The target is a 3-hydroxyacyl-[acyl-carrier-protein] dehydratase from a Syntrophomonadaceae bacterium, possibly a single domain of it, and the binder is a 116-residue nanobody. All structures and binding effects described here are inferred by computation, not observed.

Target: MNKSVMEVLPQKPPFLMVDRILELVHGKKAVGIKTLGSNEPYFSGHFPGHPIMPGVLLIEAINQVGEYVLLNDPKFNGKLVFFAGCNNVRFRRPAVPGDVLLITTELVDSESRIGLGRGKIEIEGKLACEADLSFYIEGQ

Starting nanobody: QVQLVESGGGLVQPGGRLRLSCAASGFTDPISAMQWYRQSPGTERELVAAILLNYDLTDYGDSVKGRFTISRDNAKTTVYLEMNSLKPEDTATYYCSAISDFRKYWGRGTQVTVSS

Folding the sequences together gives this model.
């Protein structure tokens, strides 16, 4: 059983965008899951009467799954991960209350404090979001 | 098609310095990152230095931190490793690697030997 996201990630509720990790390939890849409740804090304001998860939070979910892969390594345990940038971002469908997000983030070159990731979010087997991310882990 | 060519290796005395170069050619997608690795006989390959080219963010292995510096040219097609205060334990084959479109590519390596 994989360590809980609460044990590994520095983010905590309400800024925790992943419920649990379903698959972990050490240093390479993780698959996480997030079930969107109607009471997620952003739905009341985004948008009143039309709840839609903000696209930037879909990117953050991809990022947090990538952080899990990095921080699950004892070498980086307990460190903060900083978001350096993103590109090739596409939003294919809205994520709404009741949706289950399947979040896959793959890393390349996870041996250093500099990380590059490629991730996607699927809802019911269809692509909802994809992004390439770069991030770095705080020093000593 | 895609090539990474290391140069600048050689024999040097302890306390000396060397500058390695890695020239990238044939890439159709932008290079996102480049790294230096090294390997001595009977050991696993270890990370020496890394750079994210678009952000000039760098990282170093603990054993070389403060002595080695990774940098790049303006075109982001060549990276350098400035190696100072060289020690016998730095003796290894040094390999360049690059990441483009989330694929990792390797050079053939260049030998660095530190001995008196």
């Amino acid at each position: 059983m994989n360590k809980s996201v609460m044990e590994v990630l520095p983010q905590k509720p309400p800024f925790l965008m992943v419920d649990r990790i379903l698959e972990l390939v050490h240093g390479k890849k993780a698959v996480g899951i997030k079930t969107l409740g109607s009471n997620e804090p952003y739905f009341s304001g985004h948008f009143p009467g039309h709840p839609i998860m903000p696209g930037v939070l879909l990117i953050e979910a991809i990022n947090q799954v990538g952080e899990y892969v990095l921080l699950n390594d004892p070498k980086f345990n307990g460190k903060l991960v900083f978001f350096a940038g993103c590109n090739n971002v596409r939003f294919r469908r809205p994520a709404v209350p009741g949706d289950v997000l399947l979040i896959t983030t793959e890393l390349v070159d996870s041996e250093s404090r500099i990380g590059l990731g490629r991730g996607k979010i699927e809802i019911e087997g269809k692509l909802a979001c994809e992004a390439d991310l770069s991030f770095y882990i705080e020093g000593q | 098609q895609v090539q990474l060519v290391e140069s600048g290796g050689g024999l040097v005395q302890p306390g000396g310095r060397l500058r390695l170069s890695c020239a990238a050619s044939g890439f159709t997608d932008p290079i996102s990152a480049m790294q230096w690795y090294r390997q001595s006989p009977g050991t696993e390959r270890e990370l020496v230095a890394a750079i994210l080219l678009n952000y000039d963010l760098t990282d170093y292995g603990d054993s070389v931190k403060g002595r080695f510096t990774i940098s790049r040219d303006n075109a982001k097609t060549t990276v350098y490793l400035e190696m100072n205060s060289l020690k016998p334990e730095d003796t290894a084959t040094y390999y360049c690697s690059a990441i483009s479109d989330f694929r990792k590519y390797w050079g053939r390596g260049t030998q660095v030997t530190v001995s008196s």

Residues are numbered sequentially along each chain, not by an antibody scheme. The nanobody lies across several target strands and the loop spanning V108 to R113. Its CDR2 covers target A84, S112, R113, I114, L116, S134 and Y136, while CDR3 rests against V108, L116 and G117 and forms salt bridges with D109 and R118. Framework residues Y37 and L47 meet the loop. The starting design is the first lead, and each mutation is made in, and compared with, the current lead.

## Design 1: D59W

Binder D59, in CDR2, touches target S112, R113 and I114, and engages R113 through a salt bridge and a hydrogen bond to its backbone. Tryptophan here is predicted to be strongly deleterious. The complex can no longer be modelled reliably, perhaps because the bulky ring cannot reproduce the polar fit against R113.

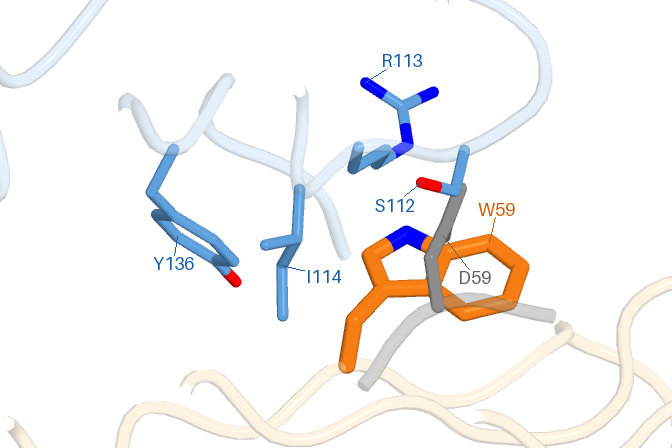
D59W near target S112, R113 and I114, with the old side chain in gray, the new one in orange and target residues in blue. The close-ups each come from a single predicted structure, whose polar contacts are dashed; a bond that most other predictions lack is treated as absent in the text.

## Design 2: L52I

In CDR2, L52 lies against the hydrophobic target residues I114 and L116. The predicted effect of isoleucine is deleterious. Its binding mode is uncertain, but branching closer to the backbone may suit this surface less well.

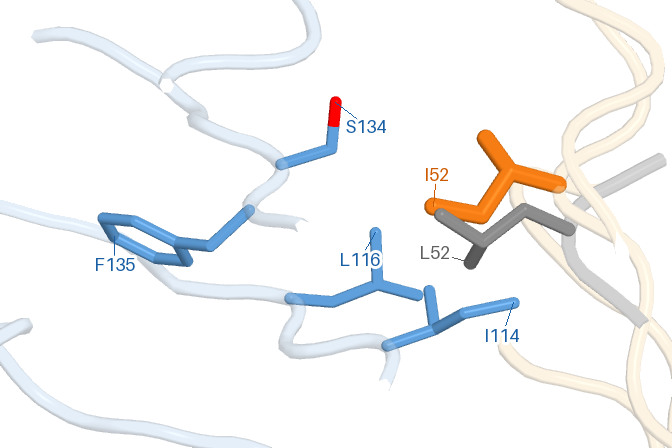
L52I with target I114, L116 and S134.

## Design 3: F102Y

The CDR3 residue F102 contacts target V108, G117 and R118. Adding a hydroxyl is predicted to be highly deleterious. No dependable complex emerges, and the site may lack room for a longer, more polar ring.

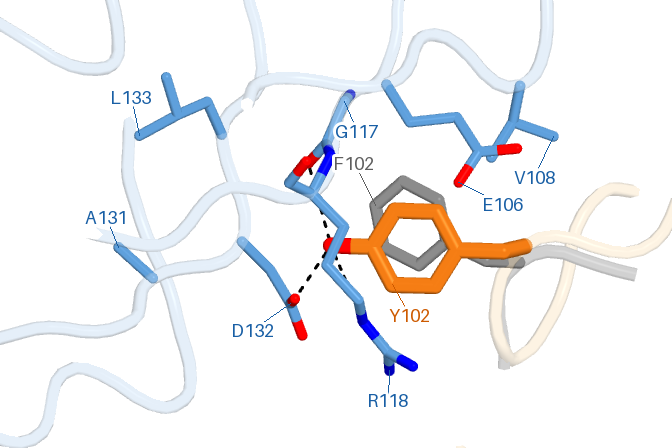
F102Y among target V108, G117, R118 and D132.

## Design 4: F102P

Proline replaces the same ring beside target V108, G117 and R118. This mutation is predicted to be deleterious. The nanobody's placement is unresolved; proline has little reach and may also distort CDR3.

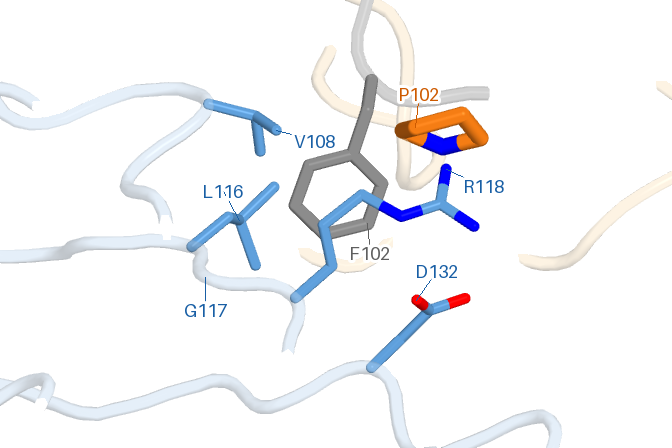
F102P beside target V108, G117 and R118.

## Design 5: F102G

Glycine removes the side chain that meets target V108, G117 and R118. A large deleterious effect is predicted. Again there is no trustworthy model, though the result suggests that this position must supply some hydrophobic bulk.

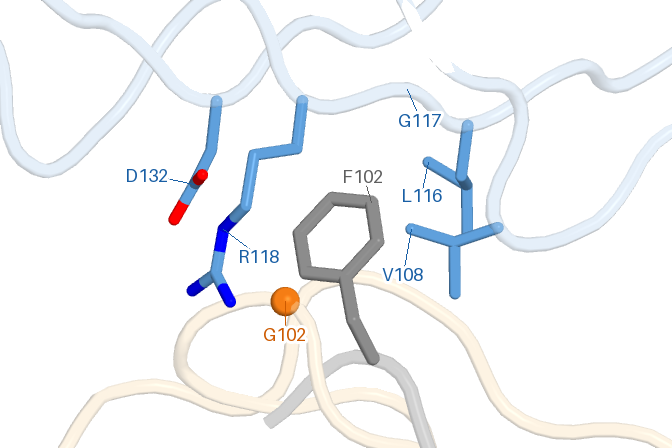
F102G and target V108, G117 and R118.

## Design 6: L57I

Binder L57, in CDR2, leans on target Y136. Its isomer is predicted to be strongly beneficial. I57 keeps that contact, and binder Y55 gains a hydrogen bond to the backbone of target A84, while binder L52 loses target L116 and binder D59 loses target I114. The β-branched side chain may seat CDR2 differently, although these contacts hardly explain so large a gain. This design becomes the current lead.

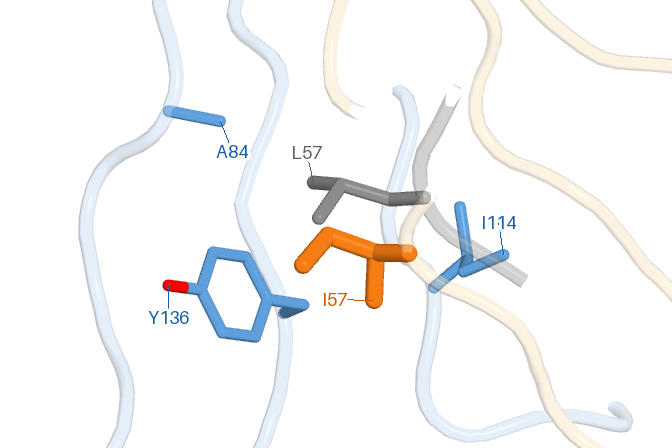
L57I with target A84, I114 and Y136.

## Design 7: F102L

In the current lead, binder F102 touches target E106, L107, V108, G117 and R118. Leucine is predicted to be beneficial. It gives up E106 and L107, keeps the others and adds L116 and D132. A compact, branched hydrophobe probably settles onto these strands better than a flat ring. The current lead now carries L57I+F102L.

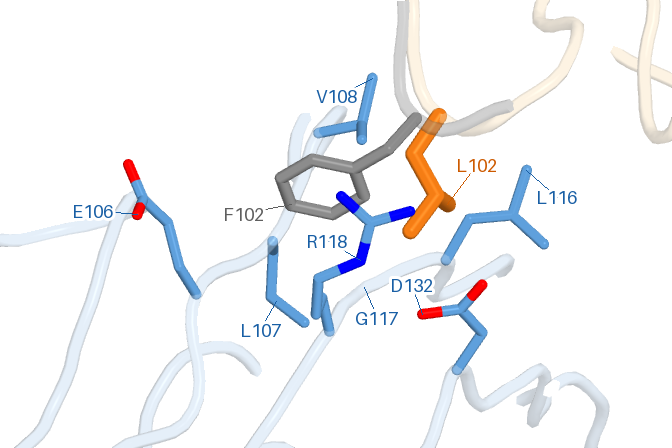
F102L among target V108, L116, G117, R118 and D132.

## Design 8: L102K

Binder L102 sits among target V108, L116, G117, R118 and D132. For lysine, the prediction is strongly deleterious. K102 forms a salt bridge with D132 but loses L116 and G117 and brings its charge close to R118; binder L47 also parts from target E111. The ion pair apparently cannot offset repulsion and poorer packing.

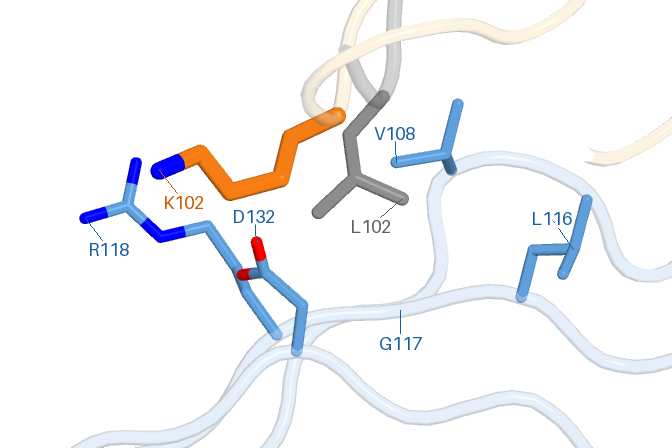
L102K near target V108, R118 and D132.

## Design 9: A50R

A50, in CDR2, only grazes target S112 and I114. Extending it to arginine is predicted to be beneficial. R50 forms a salt bridge with D109, hydrogen-bonds to S112 and lies along I114. Binder L52 also regains target L116, and binder I57 reaches I114. Arginine likely suits the site because its stem covers hydrophobic surface while its tip reaches the acidic loop. A50R joins the current lead.

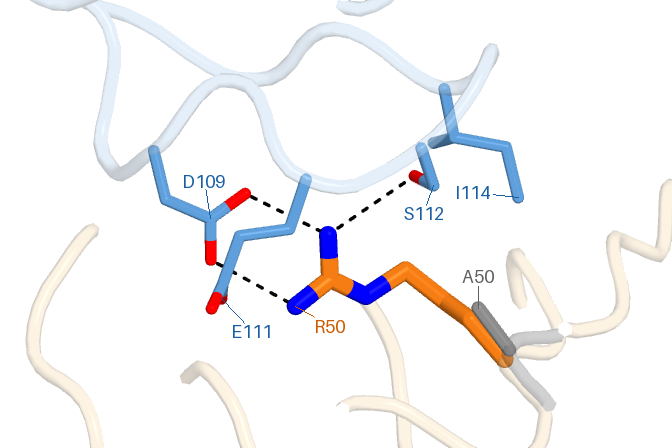
A50R with target D109, S112 and I114.

## Design 10: R50S

Serine replaces the arginine that links the binder to target D109, S112 and I114. The change is predicted to be highly deleterious. S50 scarcely reaches S112 or I114, the contacts just gained by binder L52 and I57 disappear, and binder K104 loses a salt bridge with target E111. A small polar group seems too short to bridge the gap.

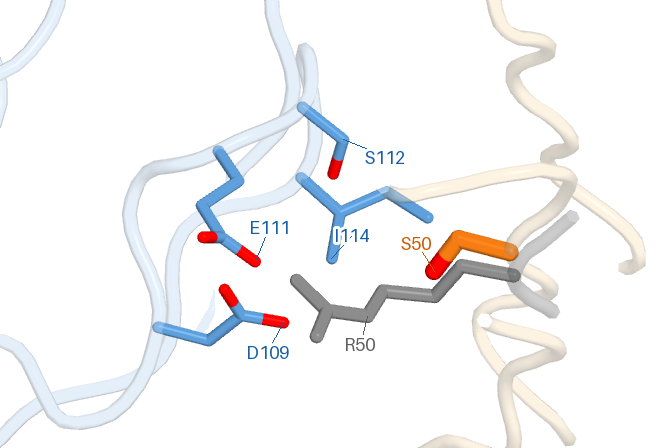
R50S opposite target D109, S112 and I114.

## Design 11: A33D

Binder A33, in CDR1, makes only glancing contact with target L116. Aspartate is predicted to have a strongly deleterious effect. D33 presses against L116, while binder S32 loses that contact and binder K104 loses its salt bridge with target E111. Placing a carboxylate against a hydrophobic side chain probably carries a desolvation cost.

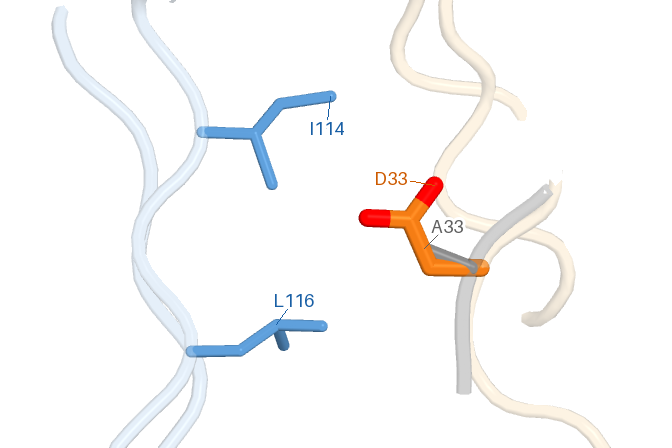
A33D beside target I114 and L116.

## Design 12: D59M

In the current lead, binder D59 contacts target S112 and R113 and hydrogen-bonds to the R113 backbone. Methionine is predicted to be strongly deleterious. It retains both contacts and adds I114, but the hydrogen bond is gone, and binder S32 leaves target L116. Extra nonpolar contact appears a poor substitute for that bond.

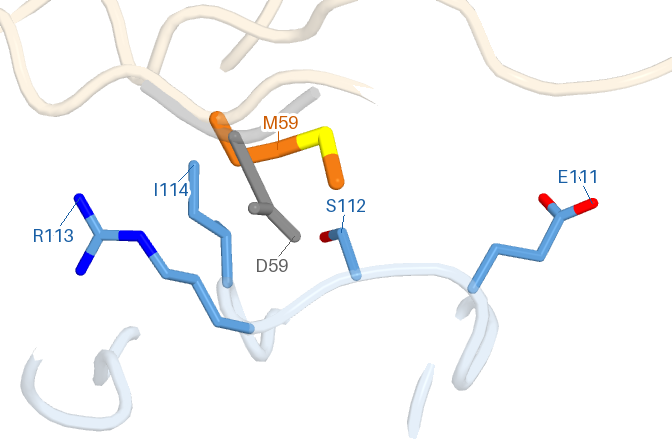
D59M against target S112, R113 and I114.

## Design 13: R50M

Binder R50, which engages target D109, S112 and I114, becomes a long but uncharged methionine. The predicted outcome is highly deleterious. Only the I114 contact survives at this position, and binder K104 loses its salt bridge with target E111. Length without a charged, hydrogen-bonding tip seems insufficient.

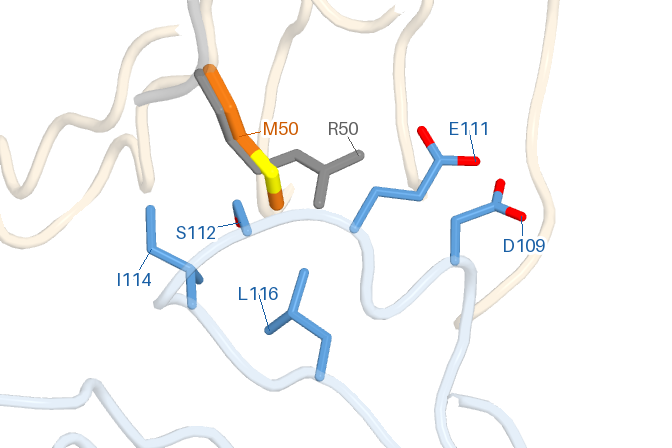
R50M with target D109, S112 and I114.

## Design 14: R50I

A branched hydrophobe takes the place of R50 opposite target D109, S112 and I114. This is predicted to be strongly deleterious. Like methionine, isoleucine touches only I114, and the same salt bridge from binder K104 is lost. The polar interactions therefore probably account for much of arginine's advantage.

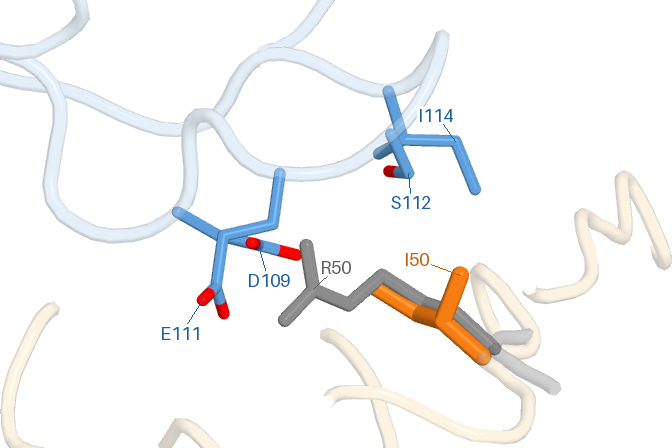
R50I facing target D109, S112 and I114.

## Design 15: D59H

Histidine replaces binder D59, which touches target S112 and hydrogen-bonds to the R113 backbone. The mutation is predicted to be neutral. H59 preserves these interactions and adds a hydrogen bond to target Q140, which binder Y60 and K65 also engage, without net benefit. A suitably placed hydrogen bond seems to matter more here than negative charge. The current lead keeps D59.

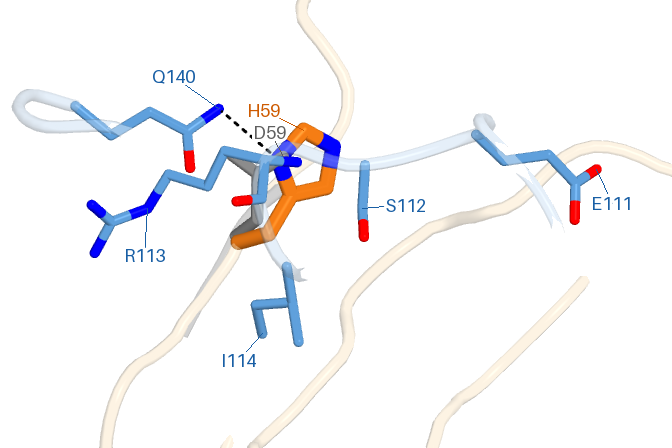
D59H near target S112, R113 and Q140.

## Design 16: I57L

Binder I57, now touching target I114 and Y136, reverts to leucine. The reversion is predicted to be deleterious. L57 keeps only Y136, and its neighbours shift: binder R50 hydrogen-bonds to the backbone of target I114 instead of to S112, D59 leaves S112, and A33 replaces S32 against target L116. Isoleucine's shape again appears to position CDR2 more favorably, and it is retained.

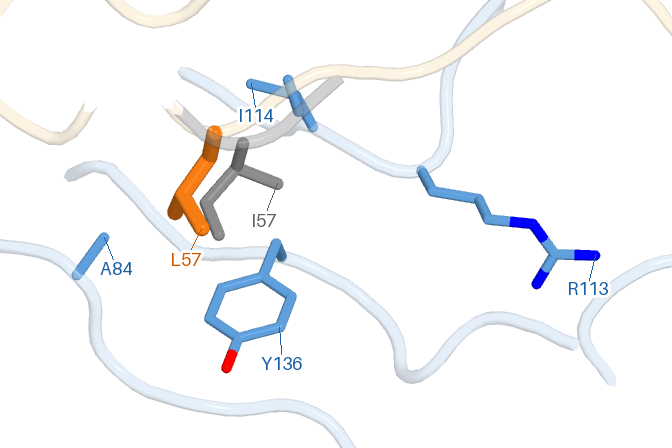
I57L with target R113, I114 and Y136.

## The resulting nanobody

The best design overall is A50R+L57I+F102L. It is predicted to bind far better than the starting design, and its interface is modelled with confidence.

Final sequence: QVQLVESGGGLVQPGGRLRLSCAASGFTDPISAMQWYRQSPGTERELVARILLNYDITDYGDSVKGRFTISRDNAKTTVYLEMNSLKPEDTATYYCSAISDLRKYWGRGTQVTVSS

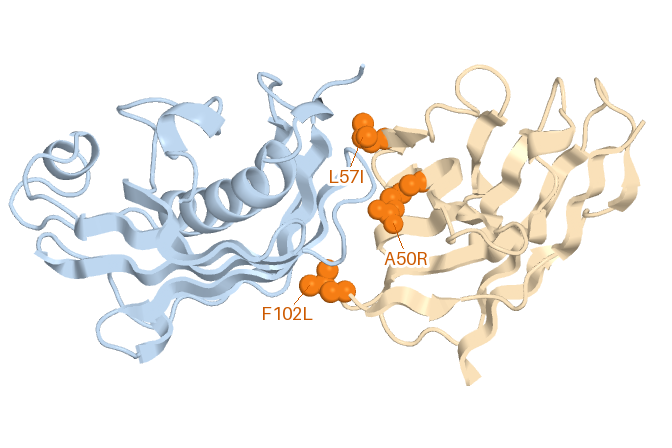
The whole final complex, with the target in pale blue, the binder in pale orange and the side chains that differ from the start as orange spheres.

The predictions favor closely fitted aliphatic side chains over the hydrophobic patch formed by target V108, I114, L116 and Y136: leucine at binder positions 52 and 102, and isoleucine at 57. Shape matters, since exchanging these isomers at 52 or 57 changes the outcome. At 102, aromatic rings, glycine, proline and lysine all fare worse than leucine, and at 33 aspartate is disfavored beside target L116.

At the neighbouring target loop, the predictions favor polar partners. Binder position 50 does best with arginine, which reaches target D109 and S112, and worse with small or purely hydrophobic residues. Position 59 accepts aspartate or histidine, both able to hydrogen-bond to the backbone of target R113, whereas methionine and tryptophan are best avoided. Binder Y37, Y55, I99, D101 and K104 also contribute modelled contacts, including salt bridges from D101 to target R118 and from K104 to target D109 and E111, but their individual importance is untested.